Designing a minibinder against ribosomal RNA large subunit methyltransferase H

Our target is ribosomal RNA large subunit methyltransferase H from Eubacteriales, and its sequence is: MDIQILCVGKIKEEYFARAIAEYLRRLHRYANMKITEVADERAPETLSPAERAAVKKKEGARLHKFLRKDAVTIVLAVEGKSMTSEQFAETIRQYGLVGRSRLDFVIGGSLGLDPSILRQADLLLSFSRFTFPHQLMRLIALEQIYRAFRIINGEPYHK

The binder is a 65-residue minibinder, and it starts out as: DDDDDVTGIPHMFIYEDDDDDDVDGVVVQYANKDGDTFIVFYDLNDPKDMKALRKLLRKYKKAQQ

Structure prediction before any mutation:
């Protein structure tokens, strides 16, 4: 499998970078992993609806540069479909079985994602109704992907 | 394959594994000239990965001149 994690915003803290690196090392035997980070827009604390839409549109344009047309586009959003770890693992397994071996996971910036990205999603997925910082959301996504591969391969990890 | 894009390597994490599933490697976080960043694992036991890693490091080293 070939998996891209496509993100708005960059990891700034070394402890996040180190944790991400550990997951990429663990995942290497299951998939070709790549994390791609595009710049976020600077967003003042108070924005009009039009200013919010403009920020999301700019960030969306940067994401479109890296979205692969032959990949399954999985958008991470609070309003997405909830799954158990077992359901998520079965979803990944089914993509592999039907020859959809390229996955693009998309994580938006602080304002969320442009509608053009949401409309392209093959799956709108929620890991939690809680709101998380985007750096932590990357770790959550990597953890759930790693757990999914452990479940698929029947390896001890998920209890 | 002669991308001129590697302008920074903010992080590099080296793994020398004693008894895990023996995947010795390096995770490299690197940036292109457009300011996008990429994080990739290179398997030190894979000749293709080693070739790609050496190329990345050469491009970065030349960009520092």
């Amino acid at each position: 499998m070939d998996i891209q994690i496509l993100c708005v915003g960059k990891i700034k803290e070394e402890y996040f970078a180190r944790a991400i690196a550990e997951y990429l090392r663990r995942l290497h035997r299951y998939a070709n992993m790549k994390i791609t980070e595009v710049a976020d827009e600077r967003a003042p604390e108070t924005l009009s609806p039009a200013e919010r839409a403009a920020v999301k549109k700019k960030e969306g344009a940067r994401l479109h540069k890296f979205l692969r047309k032959d990949a399954v586009t999985i958008v991470l959003a609070v309003e997405g479909k909830s799954m158990t770890s077992e359901q998520f693992a079965e979803t990944i397994r089914q993509y592999g079985l039907v020859g959809r071996s390229r996955l693009d996971f998309v994580i938006g910036g602080s304002l969320g994602l442009d509608p053009s990205i949401l409309r392209q999603a093959d799956l709108l997925l929620s890991f939690s109704r809680f709101t998380f910082p985007h750096q932590l959301m990357r770790l959550i996504a990597l953890e759930q992907i790693y757990r999914a591969f452990r479940i698929i391969n029947g390896e001890p990890y998920h209890k | 394959d002669d991308d001129d894009d590697v302008t920074g390597i903010p992080h590099m994490f080296i793994y020398e594994d004693d008894d895990d599933d023996d995947v010795d490697g390096v995770v490299v976080q690197y940036a292109n000239k457009d300011g996008d960043t990429f994080i990739v694992f290179y398997d030190l036991n894979d000749p293709k990965d080693m070739k790609a890693l050496r190329k990345l490091l050469r491009k970065y080293k030349k960009a520092q001149q």

Everything here is computed, not measured: the structures come from a prediction model, and each verdict rests on how that model scores the interface, with no assay behind it.

1. The first variant carries two mutations, D21V in a loop and Q29N on strand 2. Against the starting design, which is our first baseline, the pair is computed to be neutral, so the baseline stays. Asp21 has no lasting contact with the target, and neither does Val21. Gln29 only grazes the target's Ile11, Ala17 and Glu37, and the shorter Asn29 loses even that. With so little touching the target at either position, there is probably little for these changes to gain or lose.

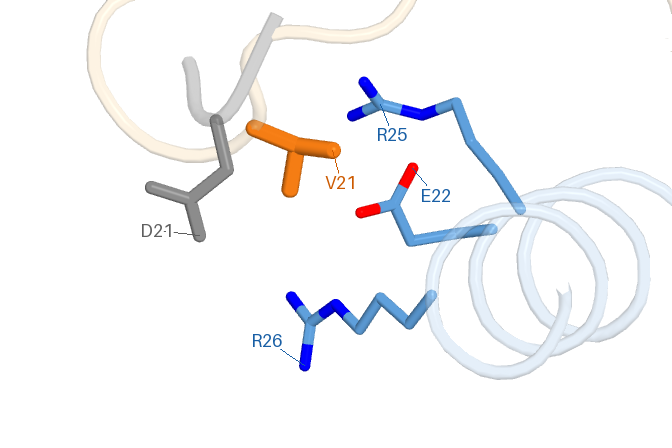
D21V, with the old binder laid onto the new pose, near the target's Glu22, Arg25 and Arg26; the old side chain is gray, the new one orange and the target's residues blue. The close-ups each come from a single predicted structure, whose polar contacts are dashed; some don't hold up in repeat predictions, and the text doesn't count them.

2. Next come F13E on strand 1 and I39E on strand 3. Together they are computed to be strongly unfavorable, and the baseline is kept. Phe13 lies against the target's Ala17, Arg18 and Ala21, and Glu13 holds none of them. Ile39 nestles against Leu24 and Ile35 of the target; Glu39 gives up both side-chain contacts and keeps only the backbone pairing with Ile35. Binder residues Gly35 and Thr37 also let go of the target's Lys10. The likely reason is that a charged carboxylate is a poor partner for a largely nonpolar surface, though the variant can't say which position costs more.

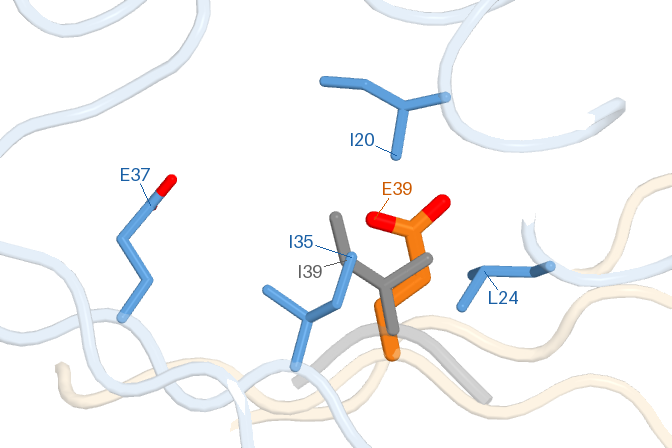
I39E, drawn with the target's Ile20, Leu24, Ile35 and Glu37.

3. Here the mutations are F13L and F38A, on strands 1 and 3. This variant is computed to be unfavorable, so we go on with the same baseline. Leu13 fails to hold the Ala17, Arg18 and Ala21 surface that Phe13 covers. Phe38 rests on the target's Lys34, Thr36 and Phe66, while Ala38 has only a faint touch on Lys34 and Ile35. Binder Asp36 picks up a contact with the target's Val38, but that doesn't rescue the score. Alanine is probably too small to fill the space of a phenylalanine ring, and Leu13 may add to the loss.

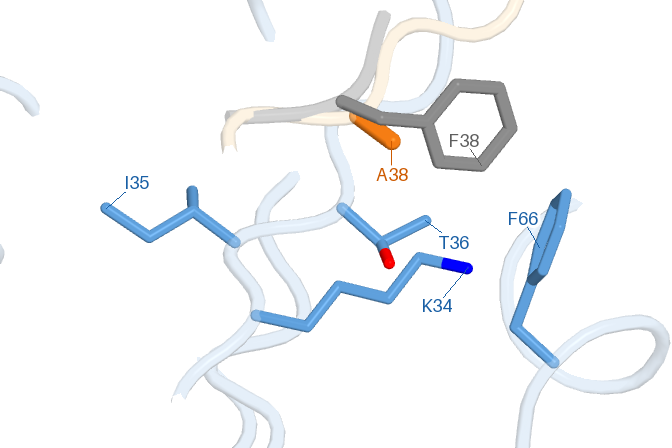
F38A, drawn with the target's Lys34, Ile35, Thr36 and Phe66.

4. Now take F13I and Y15F, both on strand 1. The pair is computed to be favorable, and this variant becomes the new baseline. Ile13 keeps all three of Phe13's neighbors: Ala17, Arg18 and Ala21 on the target. Tyr15 sits against Ala21 and Arg25, and its side chain hydrogen-bonds to the backbone of Glu22. Phe15 loses that hydrogen bond but still lies against Ala21, Glu22 and Arg25. Thr37 of the binder also loses a hydrogen bond to the target's Glu37. On paper that is a net loss of polar contacts, so the contacts don't explain the gain, and we can't assign it to either mutation.

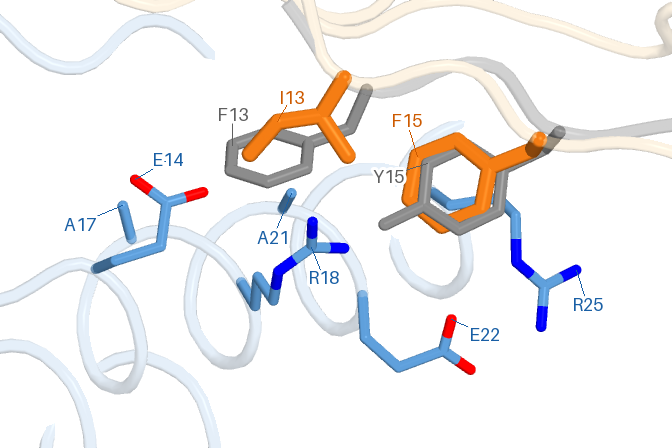
F13I and Y15F, drawn with the target's Glu14, Ala17, Arg18, Ala21, Glu22 and Arg25.

5. From the new baseline, we look at F15G on strand 1 with F38Y on strand 3. The result is computed to be strongly unfavorable, and the baseline stands. Gly15 drops every contact Phe15 makes with the target's Ala21, Glu22 and Arg25. Tyr38, by contrast, keeps Phe38's neighbors Lys34, Thr36 and Phe66. Glycine has no side chain to cover the helix, which probably accounts for much of the damage. Still, the two mutations arrive together, and a cost from the added hydroxyl at 38 can't be excluded.

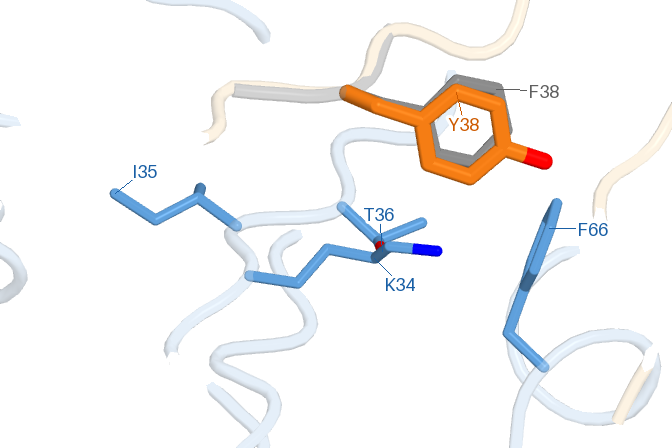
F38Y, drawn with the target's Lys34, Ile35, Thr36 and Phe66.

6. Two strand 3 positions change next: I39G and F41E. This one, too, is computed to be strongly unfavorable, and it is not carried forward. In the baseline, Ile39 covers the target's Leu24 and Ile35 and pairs with the Ile35 backbone, while Phe41 lies against Leu24, Arg25 and His28. With both replaced, the model no longer places the binder with any confidence, so there are no new contacts worth reading. A fair inference is that losing two neighboring nonpolar side chains leaves too little to hold the strand in place.

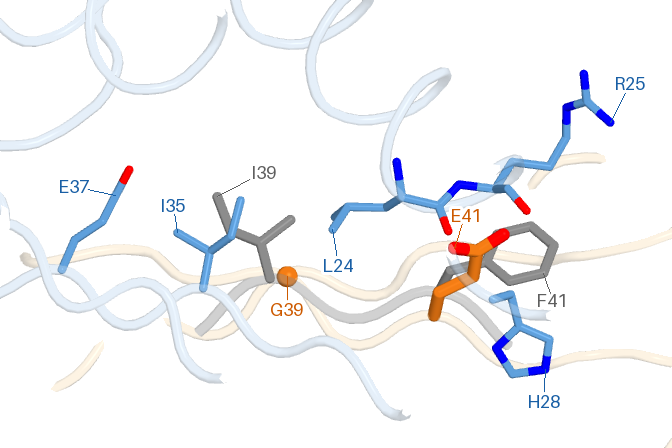
I39G and F41E, laid onto the earlier design's pose, with the target's Leu24, Arg25, His28, Ile35 and Glu37.

7. The mutations here are P10L and F41Y, at strand 1 and strand 3. The combination is computed to be favorable, and it takes over as the baseline. Position 10 has no lasting contact with the target either before or after. Tyr41 keeps Phe41's place against the target's Leu24, Arg25 and His28. Away from the mutations, binder residues Gln29 and Thr37 now both hydrogen-bond to the target's Glu37. Tyrosine keeps the aromatic ring and adds a polar hydroxyl, which may suit a site that includes Arg25 and His28, but P10L could also contribute through the binder's own fold.

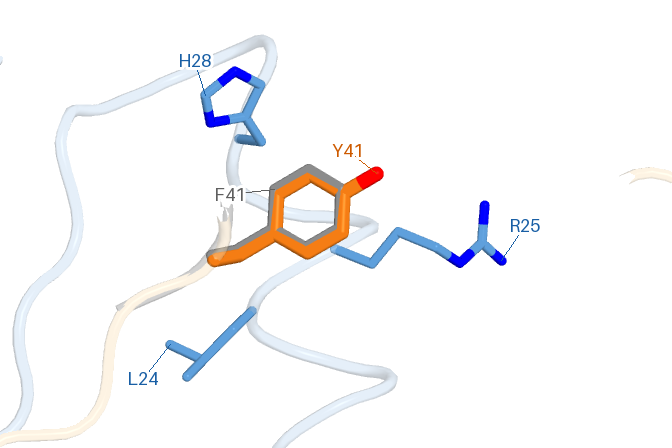
F41Y, drawn with the target's Leu24, Arg25 and His28.

8. Consider V27W on strand 2 alongside I39V on strand 3. They are computed to be unfavorable, and the baseline does not move. Trp27 keeps Val27's contacts with the target's Ala21 and Leu24 and adds Ala17. Val39 holds Ile35, including the backbone pairing, but loses Leu24. Binder residues Asp46 and Asp49 gain contact with the target's His28, while Ile13 comes away from Ala21. More contact is not automatically better: the much larger tryptophan may be crowding Ile13, though the trimmed side chain at 39 could matter as well.

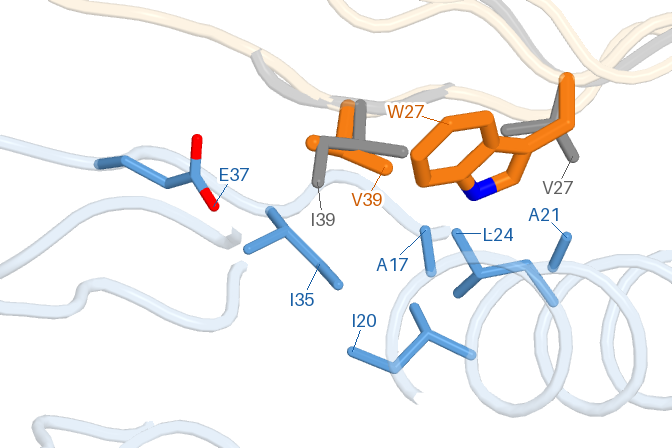
I39V and V27W, drawn with the target's Ala17, Ile20, Ala21, Leu24, Ile35 and Glu37.

9. This variant pairs I13L on strand 1 with Y41F on strand 3, and it is computed to be unfavorable. The baseline remains as it was. Leu13 still reaches the target's Arg18 and Ala21 but misses Ala17. Phe41 touches the same Leu24, Arg25 and His28 as Tyr41 does. Val27 of the binder also loses its contact with Leu24. Leucine is the same size as isoleucine but branches at a different point, so it may simply fit less well beside Ala17. The missing hydroxyl at 41 is the other candidate.

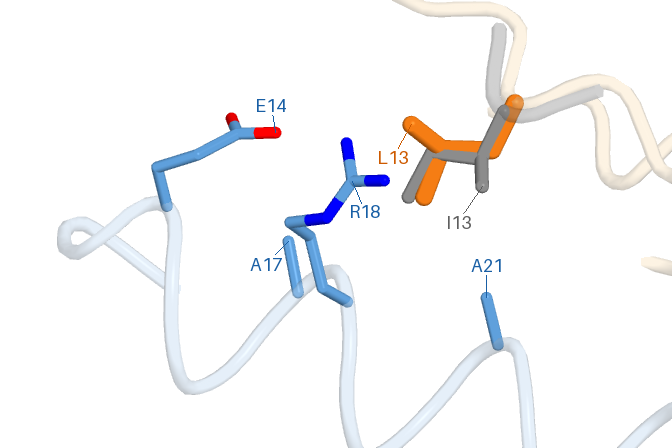
I13L, drawn with the target's Glu14, Ala17, Arg18 and Ala21.

10. On strand 3, G35T and Y41M come together. The variant is computed to be unfavorable, and we keep the baseline. Yet the listed contacts hardly change: Thr35 preserves the backbone hydrogen bond to the target's Lys10, and Met41 still meets Leu24, Arg25 and His28. So contacts alone don't explain this result. One possibility is that methionine, flexible and without an aromatic ring, makes a poorer partner for the same three residues.

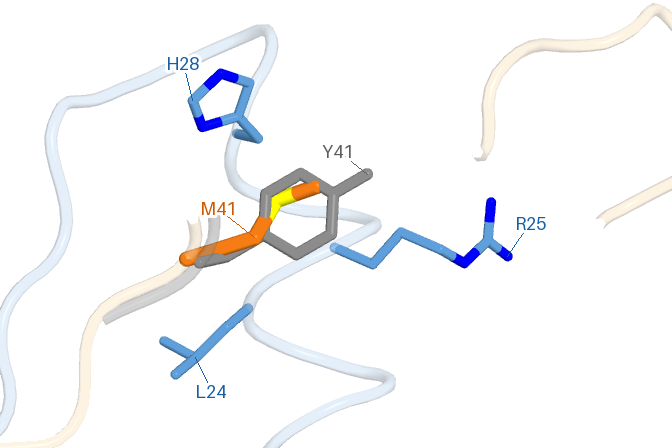
Y41M, drawn with the target's Leu24, Arg25 and His28.

11. Two polar positions are next, H11N on strand 1 and D36N on strand 3. The verdict is computed to be neutral, and the baseline is retained. Asn11 keeps His11's hydrogen bond to the target's Glu14. Asn36 still lies against Phe66 but, having no charge, gives up Asp36's salt bridge with Lys65. Gln29 also loses its hydrogen bond to Glu37. The salt bridge therefore seems to add little to the prediction, unless a gain at position 11 is hiding its loss.

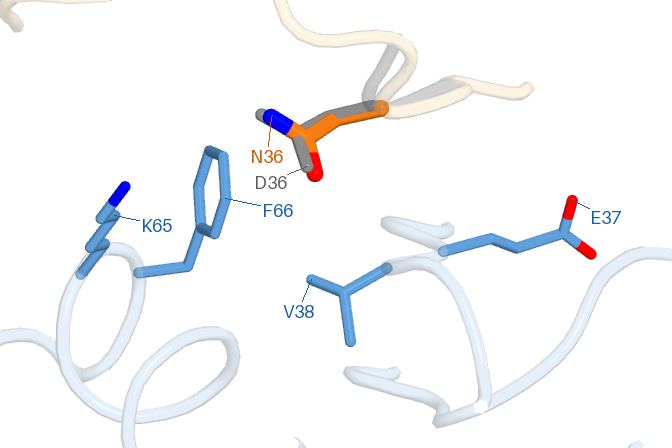
D36N, drawn with the target's Glu37, Val38, Lys65 and Phe66.

12. F15Q on strand 1 joins F38I on strand 3. The two are computed to be strongly unfavorable, so the baseline holds. Gln15 stays near the target's Ala21 and Arg25 but leaves Glu22; Ile38 stays near Lys34 and Thr36 but leaves Phe66. The disturbance spreads, too: Ile13 loses Arg18, Val27 loses Leu24, and Gln29 loses its hydrogen bond to Glu37. Both mutations give up a broad aromatic ring, which is the probable common cause, though their shares can't be separated.

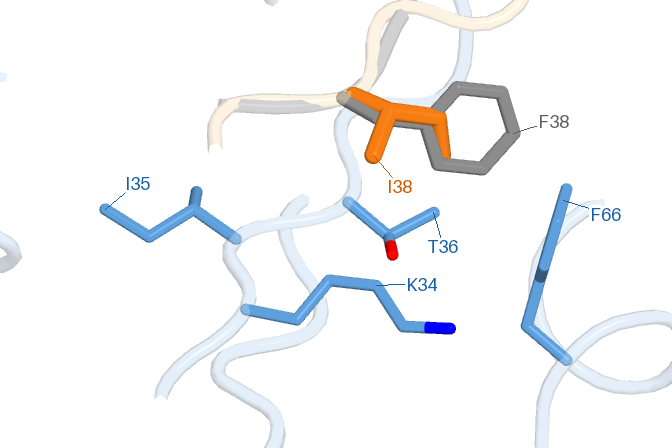
F38I, drawn with the target's Lys34, Ile35, Thr36 and Phe66.

13. Staying on strand 3, we have F38L with I39V. This pair is computed to be unfavorable, and nothing is carried forward. Leu38 keeps only Lys34 of the three target residues Phe38 covers, losing Thr36 and Phe66. Val39 retains everything Ile39 has: Leu24, Ile35 and the backbone pairing. Nearby, Val40 loses its contact with Lys34. The visible loss is mostly at position 38, where leucine probably can't spread as widely as a phenylalanine ring, but I39V may still carry a cost of its own.

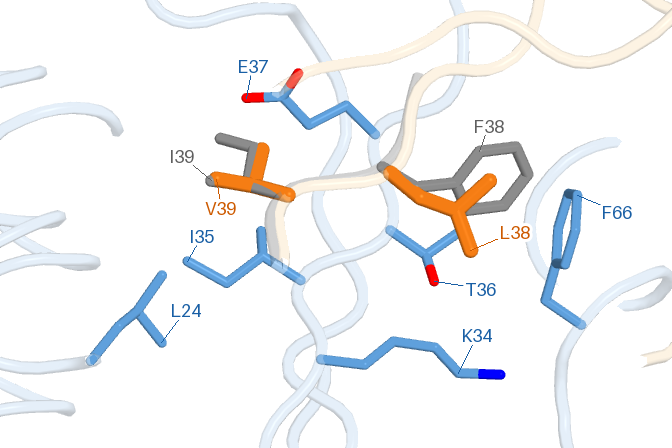
I39V and F38L, drawn with the target's Leu24, Lys34, Ile35, Thr36, Glu37 and Phe66.

14. I39K and D43L, again on strand 3, make up this variant. It is computed to be unfavorable, and the baseline is unchanged. Lys39 keeps the backbone pairing with the target's Ile35 and forms a salt bridge with Glu37, but it abandons the side-chain contacts with Leu24 and Ile35. Leu43 stays against His28, as Asp43 does. Elsewhere in the binder, Tyr30 gains a hydrogen bond to Lys34 and Gln29 loses one to Glu37. It seems that a new charge pair doesn't repay the lost nonpolar contact, with the caveat that D43L may contribute.

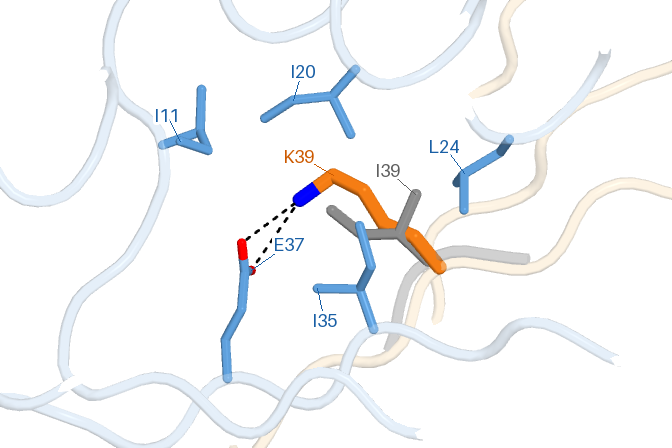
I39K, drawn with the target's Ile11, Ile20, Leu24, Ile35 and Glu37.

15. Here H11I on strand 1 accompanies I39L on strand 3. The outcome is computed to be unfavorable, and the baseline is kept. Ile11 cannot replace His11's hydrogen bond to the target's Glu14, since its side chain is purely hydrocarbon. Leu39 keeps Ile35 and the backbone pairing but loses Leu24. Ile13 also leaves Arg18 and Ala21, and Phe15 leaves Ala21; new contacts from Ile14 to Arg25 and from Tyr30 to Lys34 don't compensate. Both mutations are plausible contributors.

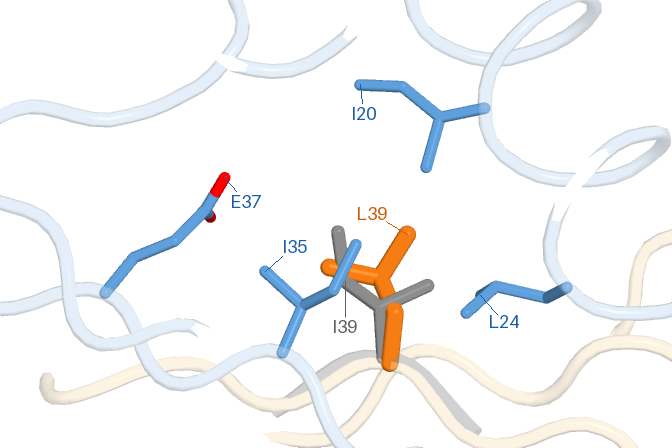
I39L, drawn with the target's Ile20, Leu24, Ile35 and Glu37.

16. Two prolines arrive at once: D34P in a loop and V40P on strand 3. This variant is computed to be strongly unfavorable, and the baseline stays in place. Asp34 has only a light touch on the target's Lys65, and Pro34 has none. Val40 lies against Lys34, a contact Pro40 loses. His11 gains Ala17 and Ile39 gains Glu37, to no avail. Proline lacks the backbone N-H that strands rely on, so V40P probably disrupts strand 3, although D34P is not cleared.

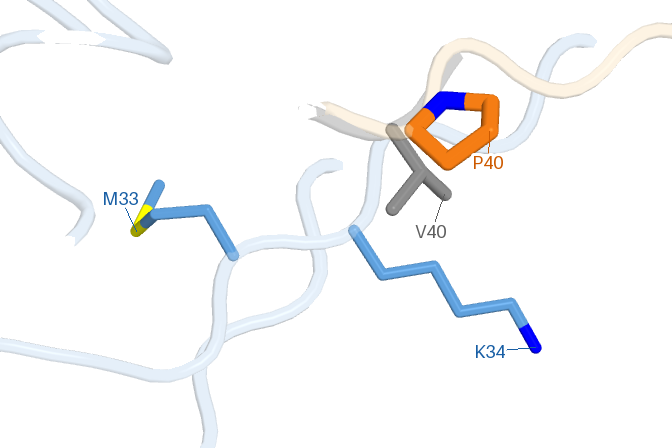
V40P, drawn with the target's Met33 and Lys34.

That brings us to the overall best, the baseline set by the seventh variant. It differs from the start by P10L, F13I, Y15F and F41Y, and is computed to be strongly favorable against it: DDDDDVTGILHMIIFEDDDDDDVDGVVVQYANKDGDTFIVYYDLNDPKDMKALRKLLRKYKKAQQ

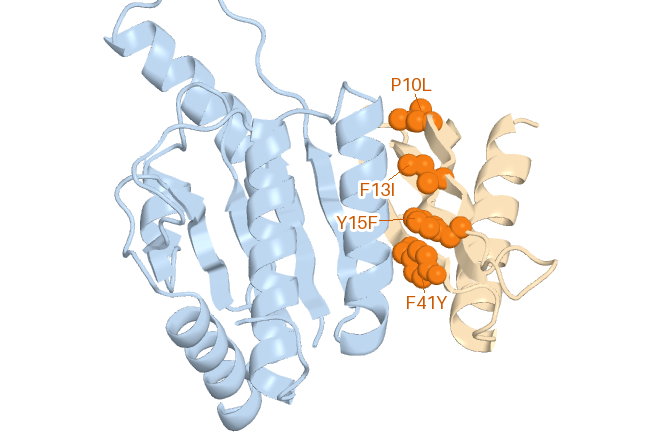
The whole final complex, with the target pale blue, the binder pale orange and the side chains that differ from the start shown as orange spheres.

So what does this target want from a binder? The predictions favor two strands doing most of the work. On strand 1, positions 13 and 15 cover the target's helix around Ala17, Arg18, Ala21 and Arg25. Position 13 calls for a nonpolar side chain, with isoleucine in the best design; leucine and glutamate appear only in unfavorable variants. Position 15 favors an aromatic ring, and glycine and glutamine both come with large predicted losses.

Strand 3 pairs with the target's strand at Ile35 and Glu37. Position 39 favors isoleucine: valine, leucine, lysine, glutamate and glycine all sit in unfavorable variants, always beside another mutation. Position 38 favors phenylalanine against Lys34, Thr36 and Phe66, with the same caveat for its replacements. Position 41 favors an aromatic side chain, apparently tyrosine, beside Leu24, Arg25 and His28.

Polar positions at the edge look more forgiving. Asparagine at 11 and 36 is tolerated as a pair, while isoleucine at 11 falls in an unfavorable variant. Things to avoid, as far as the predictions go, are charge or glycine in the nonpolar center, proline within strand 3, and the assumption that a bigger side chain or an extra salt bridge must help.